Mutating a minibinder against an Escherichia coli phage tail protein

The target is a phage tail protein from Escherichia coli, or possibly one domain of it: MMPVSRNRCIFLNVGLGTAAKKDVGTGTGQIPDMSSFTYAGASNVFSSIVIAGNRRIMEGISSGSFVNGVLNFTLPLAYPSAGFTFIPTDIGSGVVSYSAIPSSGSVVTIYGKDAVGANLNGSFSFKYMAMGSA

The starting design is an 86-residue minibinder: SDLEGLSEEELRERSIALNIANMKANHIRGVEEGMPAEEVFEMLEADAKFLADVGASESILDAFVEEQIPAIRAAARRYRRRRRLQ

Here is the predicted structure of the unmutated complex.
């Protein structure tokens, strides 16, 4: 069997790096372009972006009524399952602590306590981030 | 659904609508768990202010409040009735 040729590729003649020889795409060894990073957003309310590894990052703002320290929250956009991380943080002037557990691709149970460890009651505003598989 | 096909305003409207649905459900749950109706009305007021701050229209805010006042009152009557039957 013969080698195909000793061709002098145009890339070698102009000193181009290996990136010039790769296909555009999202597979191993390919170069992504901006369409690979799907974005959707509404200023001051919600945004979502897909990043490398087909991961989706969301951020947003919400308010919810806590009853005995519990709030059920629904994301504007669902993950495929409950296997994502959700991180809420308070934006009010009070000192509160939150924890969260997703129960579906879009529903999150948020638990809240005040500075002395009592369960929250009433409306609280929070910002959040989420990350998981797109 | 194709998120690239939704405008910023459509996403804002979707987010506002979902916040409203969450708020409505949580108001009723508060009453059903025995929270005084006065406290739930304070939550309704705070929730309406939040919605205004994030850009909900006055018509959306008015409908939200007009719907929730009687819903909270009806839930409070149901809670009191159940307590008397125990």
């Amino acid at each position: 069997m013969m080698p195909v040729s000793r061709n002098r590729c145009i890339f070698l003649n102009v000193g181009l790096g290996t990136a010039a020889k790769k296909d555009v795409g999202t597979g191993t060894g390919q170069i992504p372009d901006m369409s690979s990073f799907t974005y959707a957003g509404a200023s001051n309310v919600f945004s979502s972006i897909v990043i490398a590894g087909n991961r989706r990052i969301m951020e947003g703002i919400s308010s919810g009524s806590f009853v005995n320290g519990v709030l059920n929250f629904t994301l504007p956009l669902a993950y495929p399952s409950a296997g994502f991380t959700f991180i809420p943080t308070d934006i009010g002037s009070g000192v509160v602590s939150y924890s969260a557990i997703p129960s579906s691709g879009s529903v999150v149970t948020i638990y809240g306590k005040d500075a002395v460890g009592a369960n929250l009651n009433g409306s609280f505003s929070f910002k959040y981030m989420a990350m998981g598989s797109a | 659904s194709d998120l690239e096909g939704l405008s910023e305003e459509e996403l804002r409207e979707r987010s506002i609508a979902l916040n409203i649905a969450n708020m409505k459900a949580n108001h009723i749950r508060g009453v059903e768990e025995g929270m005084p109706a006065e406290e739930v009305f304070e939550m309704l007021e705070a929730d309406a202010k939040f919605l205004a701050d994030v850009g909900a229209s006055e018509s959306i805010l008015d409908a939200f409040v007009e719907e929730q006042i009687p819903a909270i009152r009806a839930a409070a009557r149901r809670y009191r009735r159940r307590r008397r039957l125990q």

All structures and binding effects described here are computed predictions that only experiments could confirm.

Round 1. Phe50→Asp replaces a ring on the binder's second helix that rests against target Ile61, Ser62 and Ser63. Binding is predicted to worsen, so the starting design remains the incumbent, the best design so far. The variant cannot be placed reliably on the target. A short, charged side chain is probably a poor substitute for a broad nonpolar ring covering this strand.

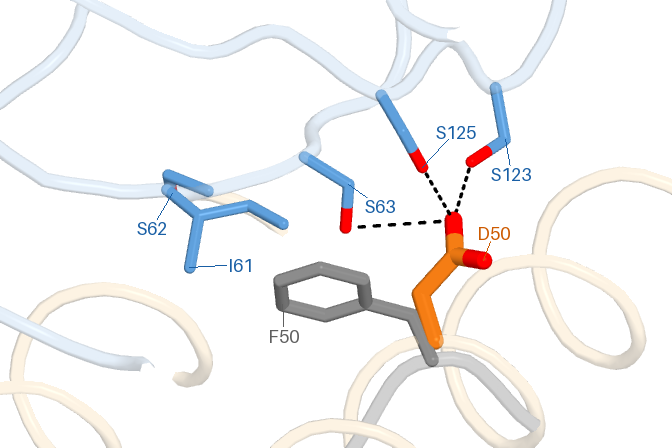
Phe50→Asp beside target Ile61, Ser62 and Ser63, with the old side chain in gray, the new one in orange and target residues in blue. The close-ups each come from a single predicted structure, whose polar contacts are dashed; the text follows the consensus of the predictions, so the two can differ.

Round 2. Asn26→Lys alters a first-helix residue that touches target Ser65 and hydrogen-bonds to the backbone of Asn72. The predicted effect on binding is negative, and the incumbent stays. No dependable bound structure emerges. Lysine is longer and positively charged, and it may be unable to reproduce the backbone bond.

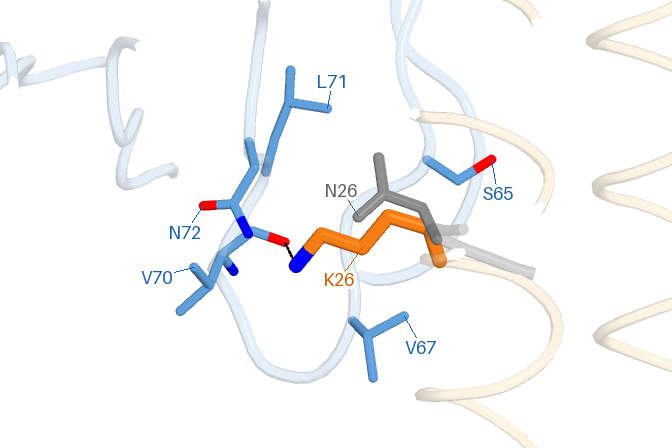
Asn26→Lys near target Ser65, Leu71 and Asn72.

Round 3. Asn26→Glu is paired with Asp47→Thr. Binder Asn26 meets target Ser65 and Asn72, while Asp47, on the binder's second helix, hydrogen-bonds to target Ser63, Ser65 and Ser123. This variant is expected to bind about as tightly as the incumbent and is not kept. Glu26 preserves the old contacts and adds target Leu71, but Thr47 only grazes the serines, and binder Met43 loses its backbone bond to target Ser123. A gain and a loss may cancel, though the pairing hides each mutation's own effect.

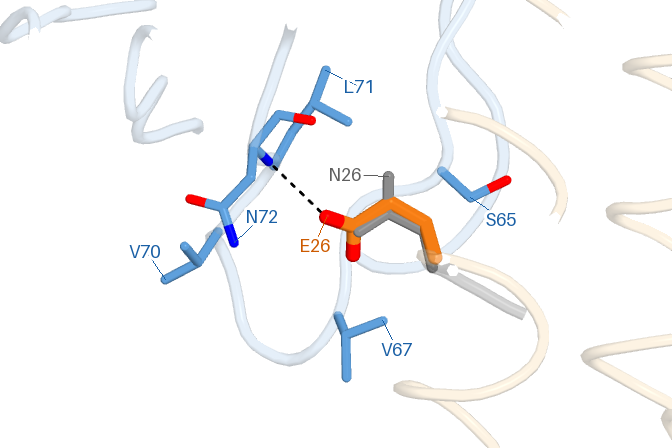
Asn26→Glu with target Ser65, Leu71 and Asn72.

Round 4. Val54→Ile enlarges a second-helix residue that scarcely reaches target Asn44, Val45 and Ile61. Relative to the incumbent, modelled binding is essentially unchanged, so valine stays. Isoleucine still only skims target Val45 and Ile61, while binder Met23 loses its contact with target Ser63 and binder Met43 its bond to target Ser123. The position seems too peripheral for an extra carbon to matter.

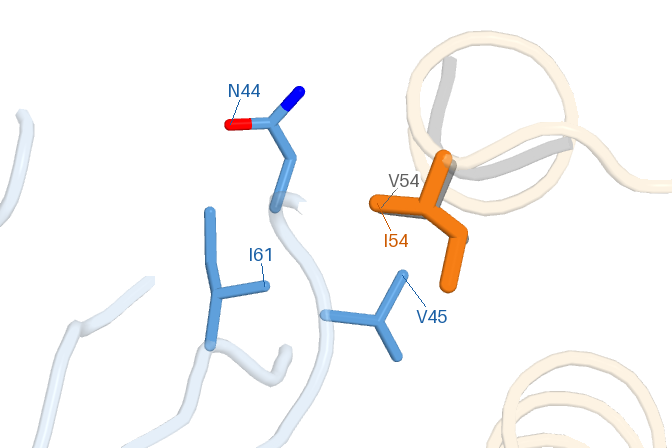
Val54→Ile near target Asn44, Val45 and Ile61.

Round 5. Asn22→His changes a first-helix residue that lies against target Phe73 and hydrogen-bonds to Thr74. Predicted binding holds, and the incumbent is retained. Histidine keeps the Phe73 contact and bonds instead to the backbone of target Ser63. Trading one hydrogen bond for another plausibly yields little net change.

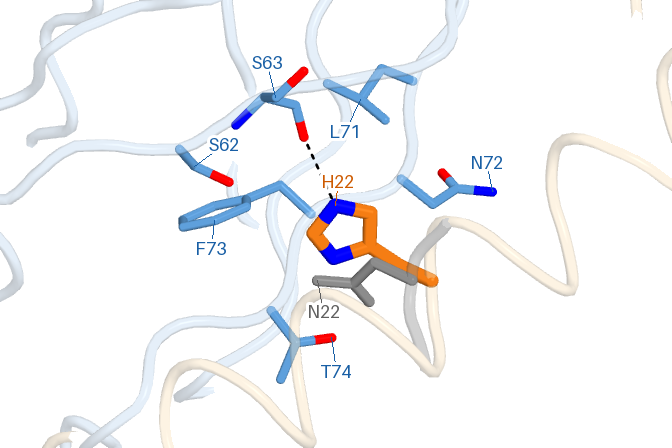
Asn22→His among target Ser63, Phe73 and Thr74.

Round 6. Arg14→Phe and Asp47→Leu replace a first-helix residue that brushes target Pro76 and the aspartate bonded to target Ser63, Ser65 and Ser123. The computed effect on binding is strongly negative, and both are discarded. The model finds no trustworthy placement. Leucine's inability to hydrogen-bond with the serine hydroxyls is a plausible cause, since the threonine tolerated earlier is at least small and polar, but Phe14 could also be responsible.

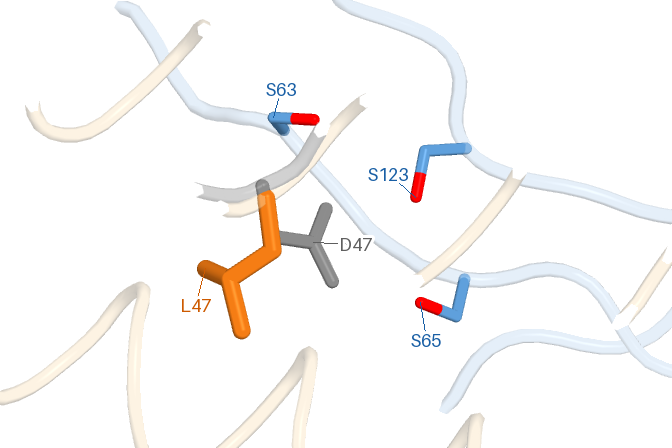
Asp47→Leu, with the variant laid onto the earlier design's pose, beside target Ser63, Ser65 and Ser123.

Round 7. Asn26→Ile puts a branched hydrocarbon where the binder touches target Ser65 and bonds to the Asn72 backbone. The variant is predicted to bind less tightly than the incumbent and is dropped. Its position on the target is uncertain. Isoleucine's side chain cannot form a hydrogen bond, which may explain the decline.

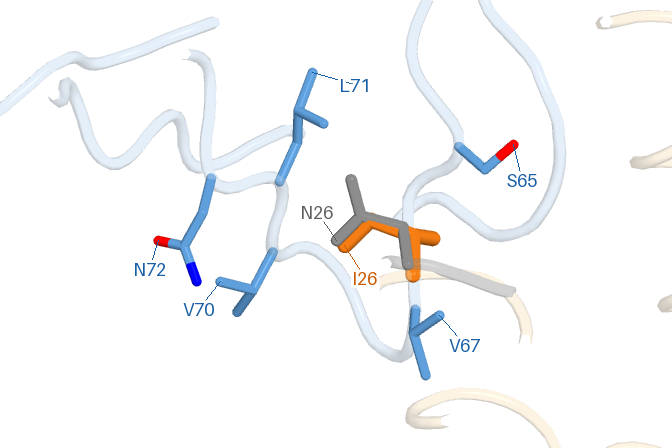
Asn26→Ile near target Ser65, Val67 and Asn72.

Round 8. Met43→Trp enlarges a second-helix residue that sits against target Ser65 and Gly122 and bonds through its backbone to Ser123. Relative to the incumbent, predicted binding improves, and this variant takes over. Tryptophan keeps those contacts and extends to target Val67 and Asn121, although binder Met35 loses touch with Val67. The broad indole ring probably covers more of this surface than methionine can.

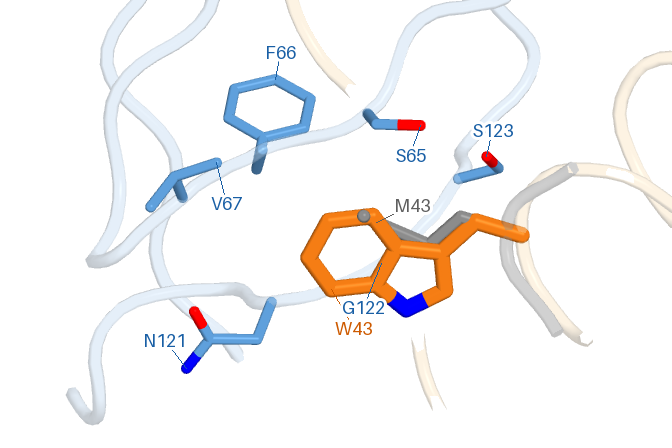
Met43→Trp with target Ser65, Val67, Asn121 and Gly122.

Round 9. Asn26→Leu, made in the design carrying Trp43, removes the amide that meets target Ser65 and the Asn72 backbone. Binding is predicted to worsen sharply, so asparagine stays. No reliable complex is obtained. Because leucine is close to asparagine in shape, the result suggests that polarity is what matters here.

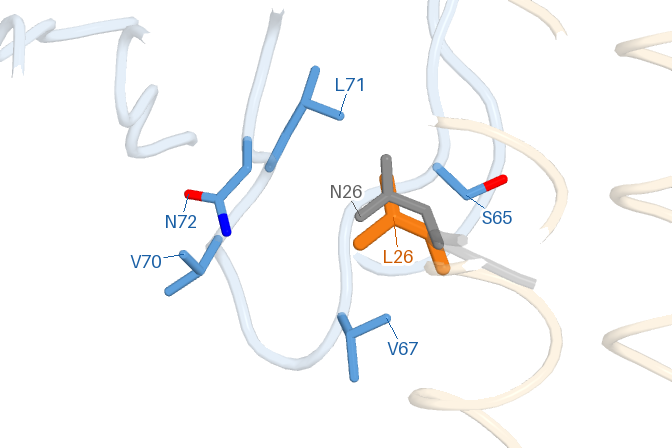
Asn26→Leu near target Ser65, Leu71 and Asn72.

Round 10. Gln68→Asn shortens a residue on the binder's third helix that has no persistent contact with the target. The modelled effect on binding is positive, and the mutation joins the incumbent. The new asparagine makes no lasting contact either, and binder Phe50 loses a contact with target Ser125. The contacts do not explain this gain.

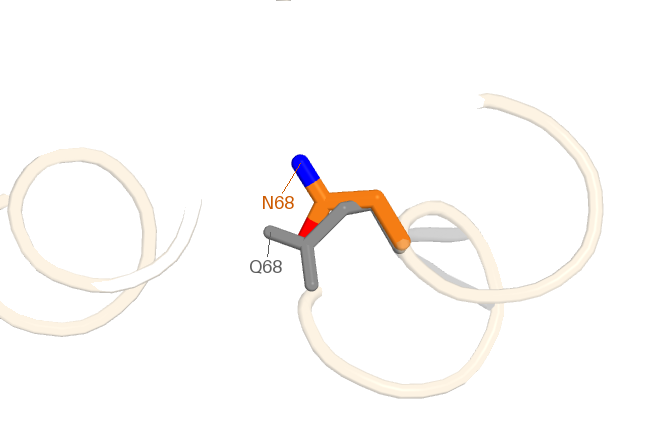
Gln68→Asn on the binder, with no target residue close enough to be drawn.

Round 11. Asn19→Met replaces a first-helix residue that hydrogen-bonds to target Ser62. The variant is expected to bind more tightly than the incumbent and replaces it. Methionine gives up that bond and settles against target Ile61. Elsewhere, binder Phe50 regains target Ser125, and binder Asn26 shifts from target Ser65 to Leu71. Covering a nonpolar isoleucine is probably worth more than a hydrogen bond for which water competes.

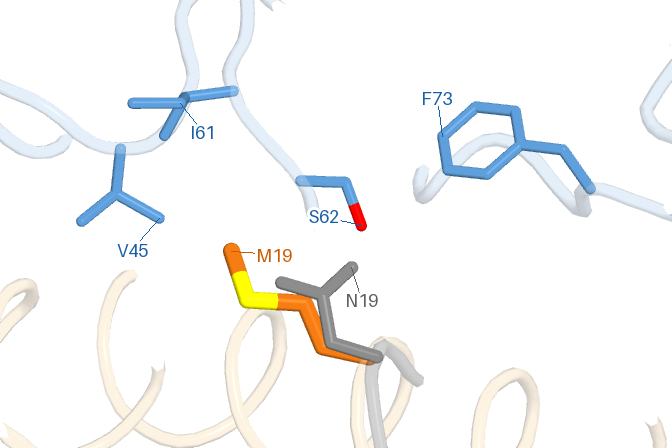
Asn19→Met among target Val45, Ile61, Ser62 and Phe73.

Round 12. Leu3→Tyr comes with His27→Leu. In the incumbent, Leu3 lies in a loop against target Leu77, and first-helix His27 just grazes target Ser65. Computed binding improves, and both mutations are carried forward. Tyr3 spreads across target Ala40, Phe46, Pro76 and Leu77, whereas Leu27 remains marginal. Binder Asn26 recovers target Ser65, but binder Leu11 loses target Ala42 and Phe46, and binder Asn22 loses a hydrogen bond to target Thr74. The ring's wider coverage may help, though this round cannot assign the gain to either mutation.

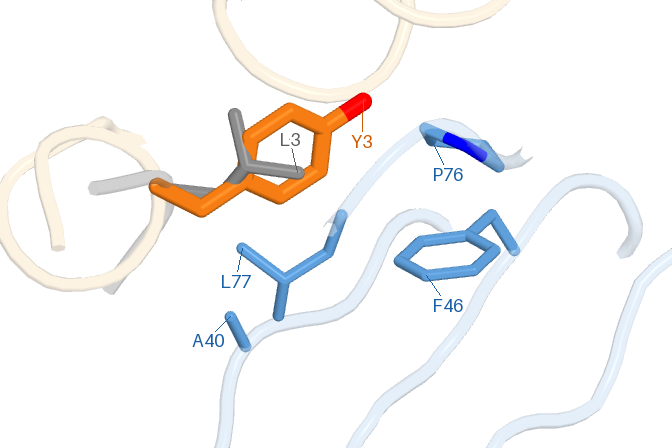
Leu3→Tyr with target Ala40, Phe46, Pro76 and Leu77.

Round 13. Asn22→Asp and Gly30→Ala both alter the first helix, where Asn22 now touches target Thr74 and bonds to its backbone, and Gly30 hardly reaches target Val67. Predicted binding holds, and neither is adopted. Asp22 adds target Phe73 and a bond to the Thr74 side chain, Ala30 meets target Val67, and binder Leu11 regains target Phe46. These gains may be offset as binder Leu18 loses target Thr74 and Leu75, and binder Asp47 loses its bond to target Ser63.

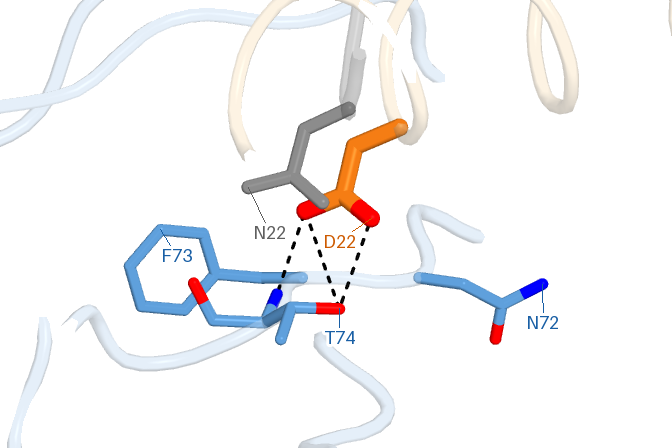
Asn22→Asp beside target Asn72, Phe73 and Thr74.

Round 14. Gly30→Ala alone adds a methyl group where the binder skims target Val67. The predicted effect on binding is neutral, so glycine stays. This time alanine makes only a glancing contact with Val67, and binder Tyr3 loses target Ala40. The methyl apparently buries too little surface to count.

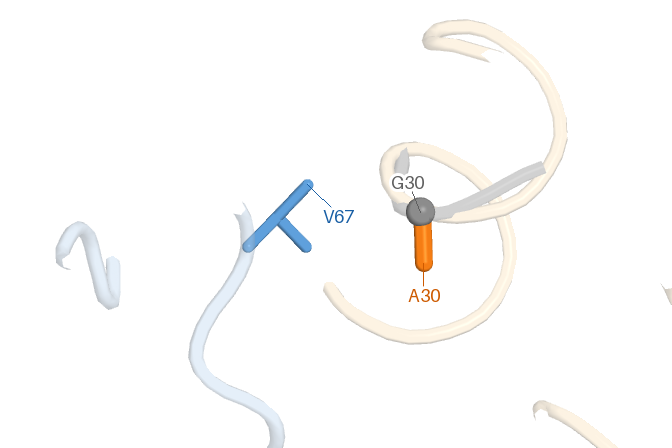
Gly30→Ala near target Val67.

Round 15. Tyr3→Lys replaces the ring lying across target Ala40, Phe46, Pro76 and Leu77. The variant is predicted to bind less tightly than the incumbent and is set aside. Lysine finds no stable contact, although binder Leu11 regains target Phe46. A charged side chain probably prefers water to this nonpolar patch.

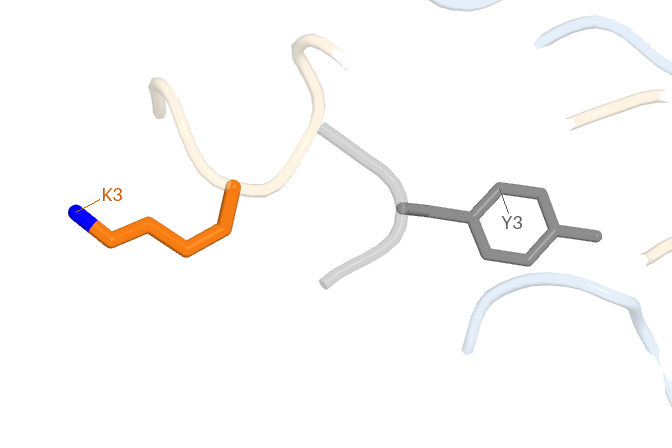
Tyr3→Lys, with the old binder laid onto the new pose and no target residue close enough to be drawn.

Round 16. Tyr3→Leu restores the original residue in place of the ring on target Ala40, Phe46, Pro76 and Leu77, while binder Leu27 remains. Relative to the incumbent, modelled binding is about the same, and tyrosine stays. Leucine reaches all of that patch except Pro76, and binder Leu11 recovers target Ala42 and Phe46. Either side chain seems adequate, which suggests that His27→Leu contributes to the gain in round 12, although its faint contact does not show how.

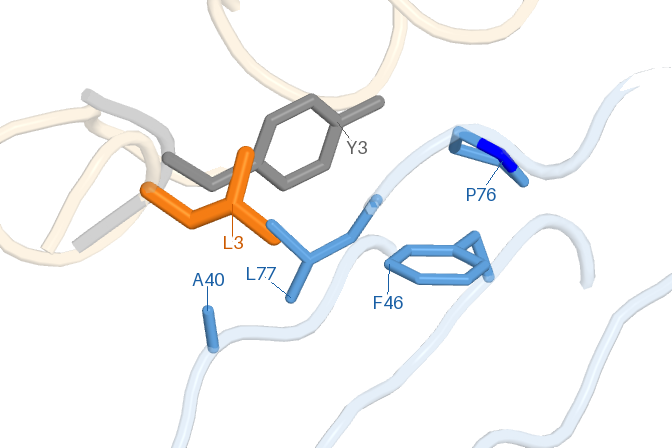
Tyr3→Leu with target Ala40, Phe46, Pro76 and Leu77.

The best design overall is the incumbent from round 12, carrying Leu3→Tyr, Asn19→Met, His27→Leu, Met43→Trp and Gln68→Asn. It is predicted to bind far better than the starting design, and its interface is modelled with confidence.

Final sequence: SDYEGLSEEELRERSIALMIANMKANLIRGVEEGMPAEEVFEWLEADAKFLADVGASESILDAFVEENIPAIRAAARRYRRRRRLQ

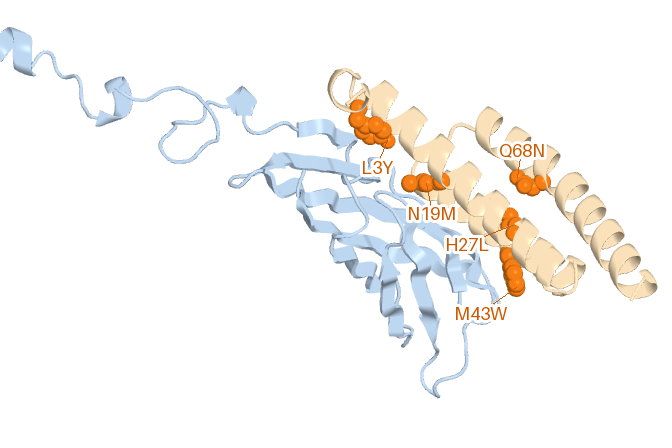
The whole final complex, with the target in pale blue, the binder in pale orange and the side chains that differ from the start as orange spheres.

Against this target, the predictions favor sizeable hydrophobic or aromatic side chains around a polar center. Binder Phe50 and Met19 cover the area around target Ile61, and binder Trp43 spans target Ser65, Val67, Asn121 and Gly122. Tyrosine or leucine at binder position 3 suits the patch around target Phe46 and Leu77. Binder Leu27 and Asn68 also belong to the favored design, for reasons the contacts leave open.

At the center, the predictions favor a side chain at binder position 26 that can hydrogen-bond to the backbone of target Asn72, and Asp47 facing the target's serines. Glu26 and Thr47 are tolerated together, and binder position 22 accepts other polar residues without benefit. Binder Glu8, Arg12 and Arg29 also bond to the target backbone, but their importance is untested. The changes to avoid are aspartate at binder position 50, lysine at 3 or 26, isoleucine or leucine at 26, and the combination of Phe14 with Leu47.